# A nanobody against Sutterella pyrroline-5-carboxylate reductase

The binder covers a patch of *Sutterella* pyrroline-5-carboxylate reductase formed by an alanine-rich helix with charged residues at one end, a nearby glycine-rich stretch, and a separate hydrophobic spot. Every structure and outcome here comes from computation, with no experiment behind it.

Target sequence: MLTIGFLGGGNMAGALIGGLLAGGPRSDLKVHVTDLHEDKLARLAALGAQTHSGVGEWAASCDLMVFAVKPQGMKTALASLMPFLNPDGAALTIAAGIEAAAYADWLNGYPLMRAMPNTPAMVGMGVSGLWIPAGISETAANAARQVLAAAGKVVEVKTEADIDLVGAIPGSGPAYVFRFMEALEKAGIKRGLPPESAHALALGTVLGAAVLADKSGEAFSKLRENVTSKGGTTAKALEVMNNRDIDGMMDEAVNAALKRTAEMKALFR

Starting nanobody: QVQLVESGGGLVQAGGSLRLSCAASGSFYRIDVMGWYRQAPGKQRELVAAISRSGTTSYADSVKGRFTLSRDNAKNTVYLQMNSLKPEDTAVYYCNVWSIYDYWGQGTQVTVSS

Modelled complex:
């Protein structure tokens, strides 16, 4: 029997709990969750989680406690939680912007892992980074893997700093993709496509390209070349993207996300 | 676009019954949870009942044994059978659908006279 607790019941916690309990109640797993919002707890109870209006003795039974509250409220929430934590347990934080050293200070060295899931976890297609420091028990490490794997792929990273890179690439990356789809949709509408057609064409293009890349296993440059005839319309379109320095644009975007992460870490020391 | 069509509200005498229904239509991902919330004047919105895609239910303590929630996954429709109604059940009842995001109906008035 594995017991997993969630501090916070927002969208990401819901995706993870929903994935863990997708087949209904389990005899091998018990899930606890607390959140300040009663309506969030009600839906999580319907998924099969045991819900609580606040922290309490239920936390002492948890082999793993998942920290799923926003960074701004984390220190305060953990002050309330700390007296109830299972002394033989461990924590997994999914919050951005808080270093393990800060948690160690707040929780008197309680064992802690960091993860960075991303929002496609809500449809079971997430990519999560997971950092497991030295000294974490195999039971706790496997519990963290199980939680994250319930909503997508898990990439274990070697350093805590690599979690920030996960944040800037697959963490923010869905927004970069949505922005690209929006731009392609707008280009179609400007040229007379009905809005619903432009939407379907833009969405289908990105989804189909991503699935093709995943299934083929080919390098992105090769896939691009395979759909680019010499002197064709695609070649002319790609020339514009290259002349506008798409690589530099993406580098600067990733840099901006990393810079903001550094600012957040200073705020939540 | 997700649309929620609620029906079945109205005025009923204490001890009576009503059946609410809510049909979800439009383009959406898998609906994980459907249910009903209610809000009485001057009070916060509260859960009445929720049901998962697998049929797992959650009921507010105040309605257990009196209300029954059921779900037709093929029609994306949830039904709330409300029996033994009391004046304190008087509220606007909102359909809720959880599919990646929350979607809410416009609300239907239930009034239970003493």
């Amino acid at each position: 029997m594995l017991t997993i607790g969630f501090l916070g019941g927002g969208n990401m916690a819901g995706a993870l709990i929903g994935g863990l309990l997708a087949g209904g109640p389990r005899s091998d797993l018990k899930v606890h969750v607390t959140d300040l919002h009663e309506d969030k707890l009600a839906r999580l109870a319907a998924l099969g989680a045991q819900t609580h209006s606040g922290v309490g003795e239920w936390a002492a039974s948890c082999d793993l406690m998942v920290f799923a509250v926003k960074p701004q409220g984390m220190k305060t929430a953990l002050a309330s939680l700390m007296p109830f934590l299972n002394p033989d347990g461990a924590a997994l934080t999914i919050a951005a912007g808080i270093e393990a050293a800060a948690y160690a200070d707040w929780l008197n060295g309680y064992p802690l892992m960091r993860a960075m899931p991303n929002t496609p976890a809500m449809v079971g297609m997430g990519v999560s980074g997971l950092w497991i420091p030295a000294g974490i028990s195999e039971t706790a490490a496997n519990a963290a893997r199980q939680v994250l794997a319930a909503a997508g792929k898990v990439v274990e990273v070697k350093t805590e700093a690599d979690i920030d890179l996960v944040g800037a690439i697959p963490g923010s990356g869905p927004a970069y993709v949505f922005r690209f789809m929006e731009a392609l949709e707008k280009a179609g509408i400007k040229r007379g496509l009905p809005p619903e057609s432009a939407h379907a064409l833009a969405l289908g293009t990105v989804l189909g390209a991503a699935v093709l890349a995943d299934k083929s296993g080919e390098a992105f440059s090769k896939l691009r070349e395979n759909v680019t005839s010499k002197g064709g319309t695609t070649a002319k379109a790609l020339e514009v993207m290259n002349n506008r320095d798409i690589d530099g644009m993406m580098d600067e975007a990733v840099n901006a996300a990393l810079k903001r992460t550094a600012e957040m870490k200073a705020l939540f020391r | 676009q997700v649309q929620l069509v609620e029906s079945g509200g109205g005025l009923v005498q204490a001890g009576g019954s009503l059946r609410l229904s809510c049909a979800a239509s439009g383009s959406f991902y898998r609906i994980d949870v459907m249910g009903w919330y209610r809000q009485a004047p001057g009070k916060q919105r509260e859960l009445v009942a929720a049901i998962s895609r697998s049929g797992t239910t959650s009921y507010a303590d105040s309605v257990k044994g009196r209300f029954t929630l059921s779900r037709d996954n093929a029609k994306n429709t949830v039904y709330l059978q409300m029996n033994s109604l009391k004046p304190e059940d008087t509220a606007v009842y909102y359909c809720n659908v959880w599919s990646i995001y929350d979607y809410w109906g416009q609300g239907t008035q239930v009034t239970v006279s003493s």

Numbering runs sequentially along each chain, without an antibody scheme. All mutations are in the binder, and each mutant is built on and compared with the incumbent, the best design so far.

## The helix and its charged residues

The first mutant, S52R with S58T and D102E, greatly weakens predicted affinity. In the starting design, binder Ser52 grazes target Ala46, Ser58 rests on target Ala45 and Ala46, and Asp102 forms a salt bridge with target Arg43. The mutant cannot be placed reliably, so the cause is unresolved.

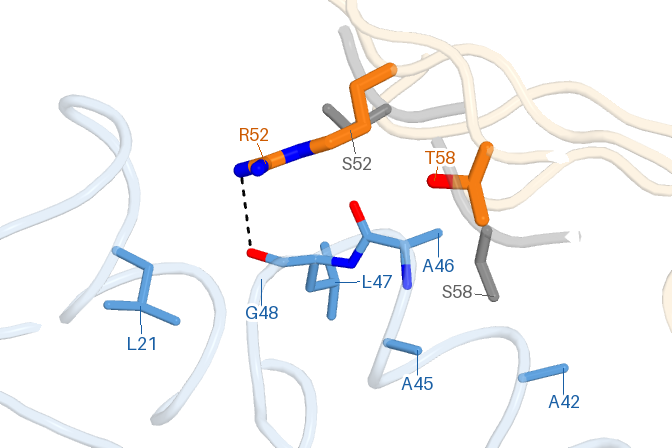
S52R and S58T near target Ala42, Ala45 and Ala46, with old side chains gray, new ones orange and target residues blue. In every panel, a dashed line is a polar contact in that particular model; some don't hold up in repeat predictions, and the text doesn't count them.

With the incumbent as baseline, D102W sharply lowers predicted affinity. No dependable binding mode emerges. Tryptophan is bulky and cannot form a salt bridge with target Arg43, which suggests this position needs its charge, its small size, or both.

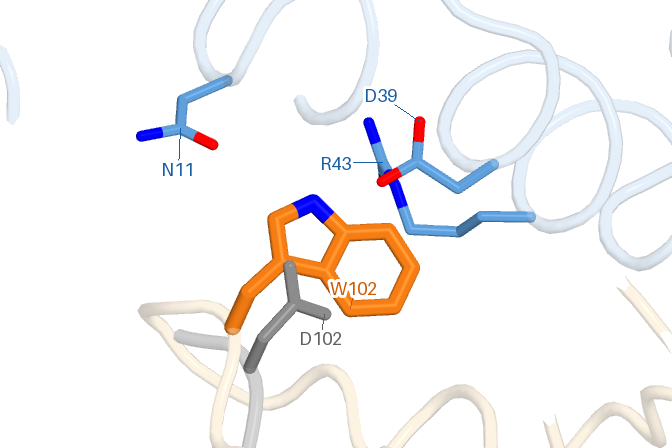
D102W with target Asn11, Asp39 and Arg43.

For A50E, the computation gives much weaker binding. Binder Ala50 lightly touches target Ala42 and Ala46, and the mutant has no trustworthy pose. A long, charged side chain probably finds neither room nor a partner against those methyl groups.

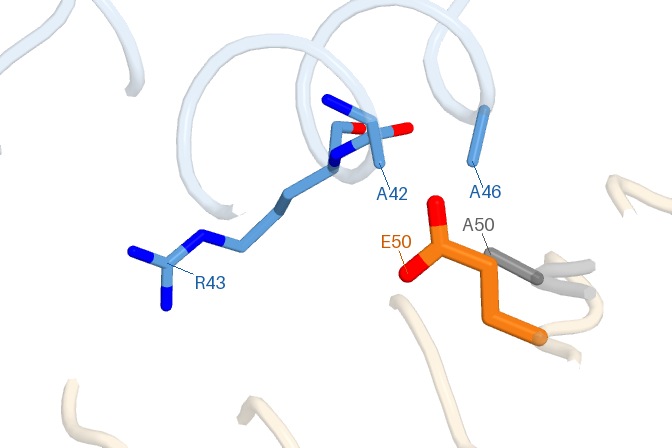
A50E with target Ala42, Arg43 and Ala46.

With V33L, A50P and N96D, predicted affinity falls. Binder Leu33 keeps valine's contacts with target Ala46 and Leu47 and adds Arg43. Pro50 presses on target Ala46, while Asp96, like the asparagine, only brushes target Arg43. Binder Tyr37 shifts its hydrogen bond from the target's Asp39 backbone to Arg43. These contacts do not explain the decline.

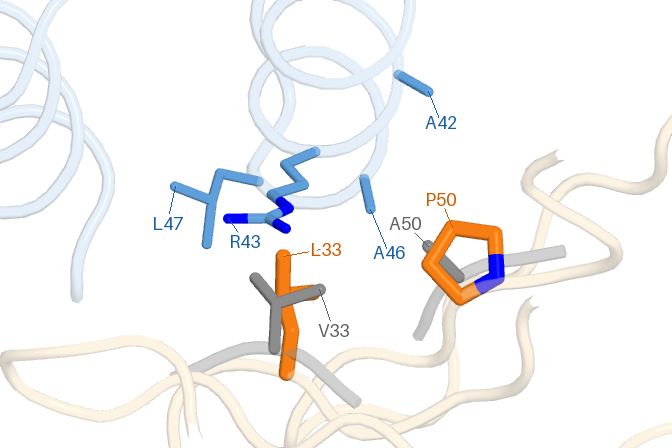
V33L and A50P with target Ala42, Arg43, Ala46 and Leu47.

The combination A50R, S52A and D102Y is predicted to be highly detrimental. Its placement is uncertain. Crowding near target Ala46 and losing the salt bridge to target Arg43 are both plausible causes, given the single mutants at binder positions 50 and 102.

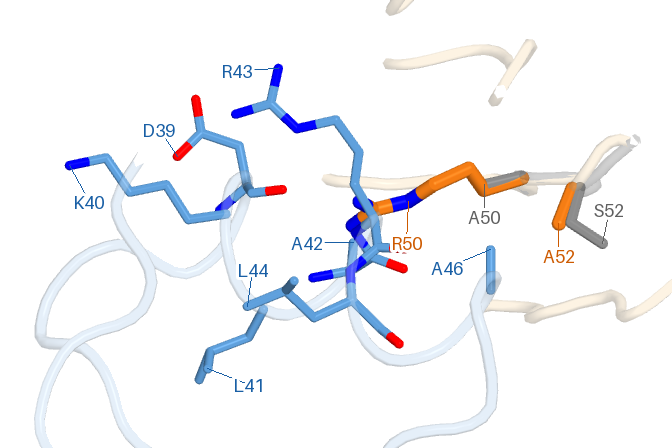
A50R and S52A, laid onto the earlier design's pose, near target Ala42, Arg43 and Ala46.

Together, V33K, S54Q and T56P severely weaken predicted affinity. Binder Val33 and Thr56 both sit against target Ala46, Val33 also meets target Leu47, and Ser54 skims target Gly24. No convincing complex forms. Lysine may suit that nonpolar surface poorly, or proline may distort CDR2.

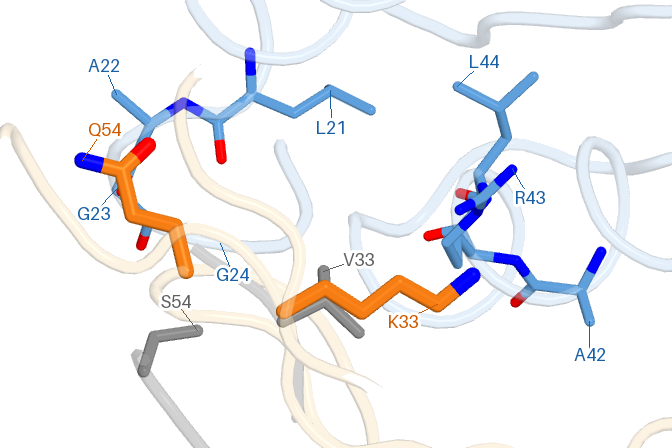
V33K and S54Q, laid onto the earlier design's pose, near target Gly23, Gly24 and Arg43.

## Around CDR2

Against the incumbent, S52G with T56V and I100V greatly raises predicted affinity. Binder Gly52 makes a backbone-to-backbone hydrogen bond with target Ala46, perhaps because shedding the side chain allows a closer approach. Val56 swaps a hydroxyl for a methyl and adds target Pro25 to its Ala46 contact. Val100 keeps target Met122 but releases Val123. Binder Asp32 gains target Leu47, and binder Tyr37 loses its hydrogen bond to target Asp39. The credit cannot be divided, and all three mutations carry forward.

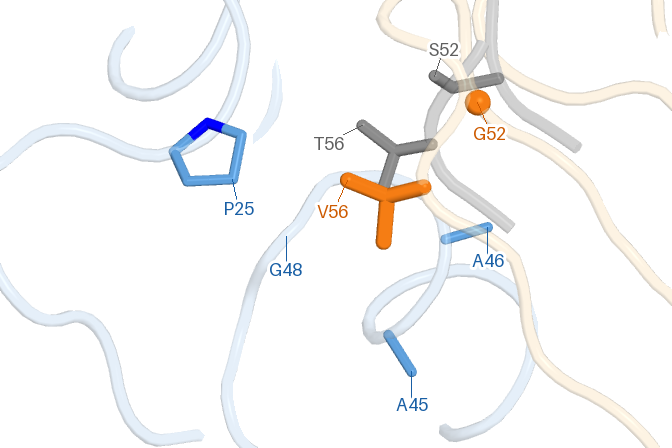
T56V and S52G with target Pro25, Ala45, Ala46 and Gly48.

Computed binding for Y29S, G52A and Y101E is far weaker. Binder Tyr29 lies on target Val123 and hydrogen-bonds to the backbone there and at Gly124, whereas binder Tyr101 has no lasting contact. The mutant lacks a reliable pose. Losing the ring could matter, as could a methyl beside binder Gly52's backbone bond.

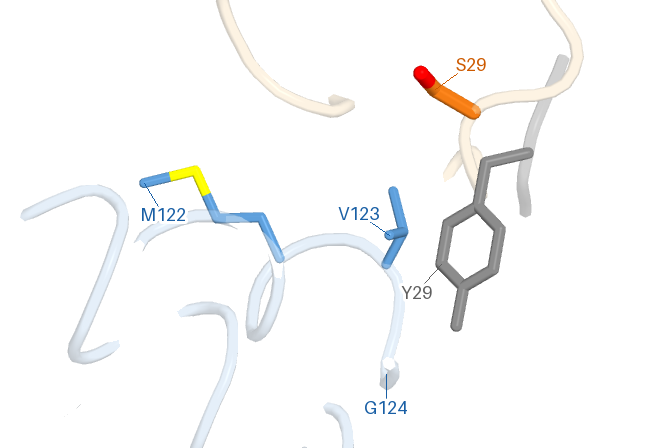
Y29S with target Met122, Val123 and Gly124.

For the R30H, I51F and S58N mutant, predicted affinity falls steeply. Binder His30 loses arginine's faint contact with target Gly18 and Gly19, and Phe51 still only grazes target Ala46. Binder Asn58, Arg53 and Ser54 all gain hydrogen bonds to the target backbone, while Asp32 leaves target Leu47 and Val56 leaves target Pro25. The lost packing may matter, but extra hydrogen bonds evidently do not guarantee a better prediction.

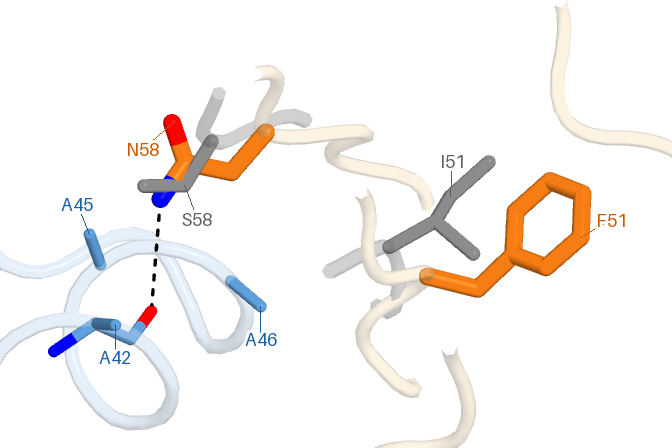
S58N and I51F with target Ala42, Ala45 and Ala46.

## CDR1, CDR3 and the glycine-rich stretch

R30G is predicted to be beneficial. Where arginine brushes target Gly18 and Gly19, glycine lies lightly against target Met122, Val123 and Gly124. Binder Trp98 gains a hydrogen bond to target Asn11 and contact with Leu44, and binder Ser58 bonds to the target's Ala42 backbone. In exchange, binder Tyr29 loses its hydrogen bond to target Val123, Asp32 leaves target Leu47, and Val33 leaves target Ala46. Glycine may let CDR1 settle differently, and it joins the incumbent.

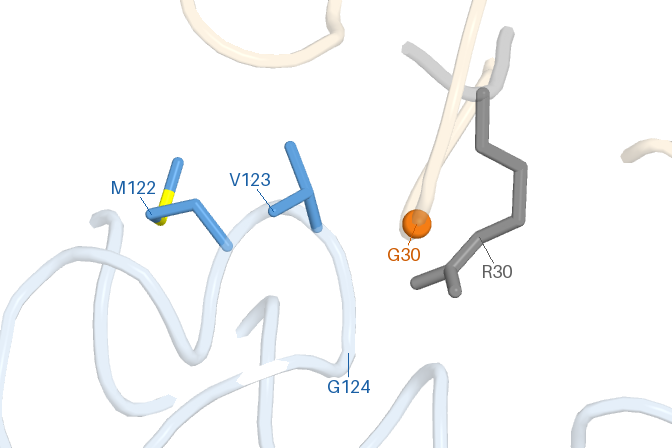
R30G, with the old binder laid onto the new pose, beside target Met122, Val123 and Gly124.

W98Y weakens predicted affinity. Tyrosine keeps the hydrogen bond to target Asn11 and the contact with Arg43, but gives up target Gly14, Leu44 and Leu47. Binder Ser58 also loses its backbone partner. The broader indole ring probably fills this site better.

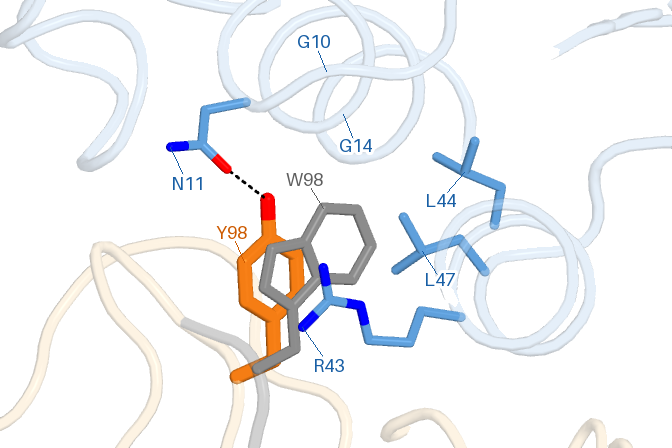
W98Y with target Asn11, Gly14, Arg43, Leu44 and Leu47.

Relative to the incumbent, F28I with Y29F and S54T raises predicted affinity. Binder position 28 stays out of steady contact. Phe29 lies on target Val123 as tyrosine does, so the hydroxyl seems dispensable. Thr54 turns a glancing touch into packing on target Gly24, plausibly through its added methyl, and binder Val33 regains target Ala46. All three are kept, with their separate contributions unknown.

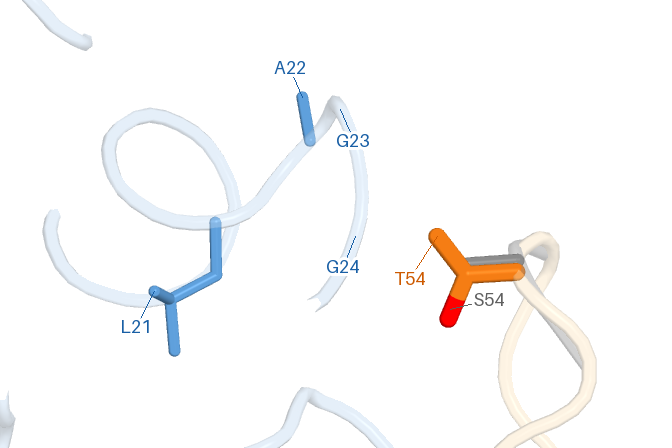
S54T with target Leu21, Ala22, Gly23 and Gly24.

The computation gives weaker binding for I31M, S58K and D102N. Binder Met31 meets target Gly18 instead of Gly14, Ala15 and Met122. Lys58 touches target Ala42 and Ala45 without serine's hydrogen bond, and neutral Asn102 forfeits the salt bridge to target Arg43. Binder Trp98 loses target Gly14 and Leu44, and the binder's Leu47 loses its backbone bond to target Asp39. Any of these could contribute.

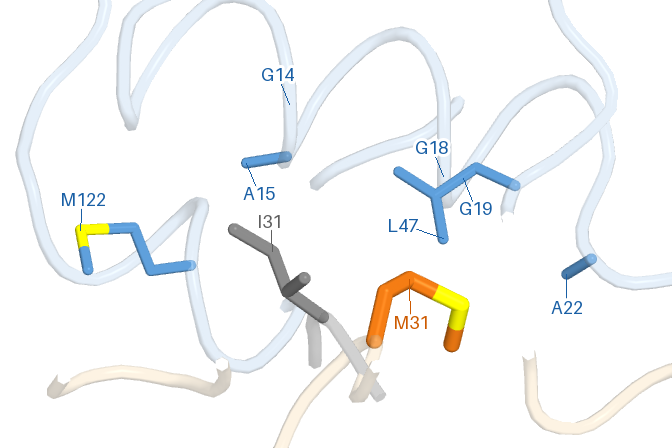
I31M with target Gly14, Ala15, Gly18 and Met122.

With G30F, A50T and I51R, predicted affinity drops sharply. Binder Phe30 packs against target Gly19, Met122, Val123 and Gly124, and binder Val100 gains target Met122. Thr50 and Arg51 remain marginal beside target Ala46. However, binder Ile31 loses target Gly14 and Ala15, and the backbone bond to target Asp39 disappears. The new ring may displace its neighbour, though it is not tested alone.

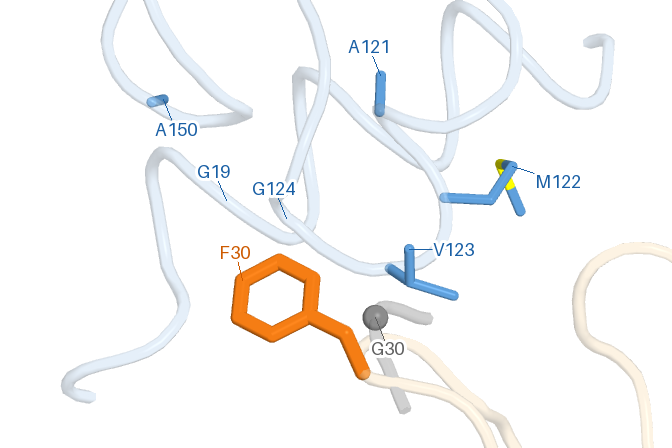
G30F with target Gly19, Met122, Val123 and Gly124.

## The whole interface

The best design carries F28I, Y29F, R30G, S52G, S54T, T56V and I100V. It is predicted to bind far better than the start, with a confidently modelled interface.

Final sequence: QVQLVESGGGLVQAGGSLRLSCAASGSIFGIDVMGWYRQAPGKQRELVAAIGRTGVTSYADSVKGRFTLSRDNAKNTVYLQMNSLKPEDTAVYYCNVWSVYDYWGQGTQVTVSS

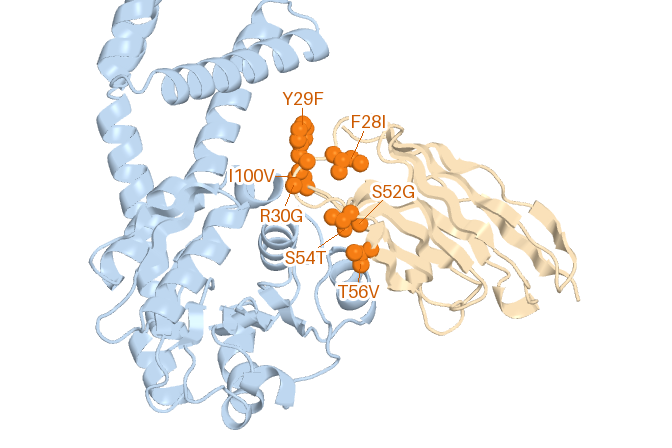
The final complex, with the target pale blue, the binder pale orange and side chains that differ from the start as orange spheres.

The predictions favor tryptophan at binder position 98, spanning target Gly14, Arg43, Leu44 and Leu47 while bonding to Asn11, and aspartate at 102, paired with target Arg43. Single mutants support both, along with alanine over glutamate at 50 and glycine over arginine at 30.

With less direct support, they favor an aromatic ring at 29 on target Val123, isoleucine at 31 on target Gly14, Ala15 and Met122, and compact residues along the helix: Val33, Gly52, Val56 and Ser58. Binder Thr54 covers target Gly24, while framework Tyr37 and Leu47 meet target Asp39. The predictions argue against long or charged side chains facing the target's alanines, bulk at binder position 30, a smaller ring at 98, and replacing the aspartate at 102.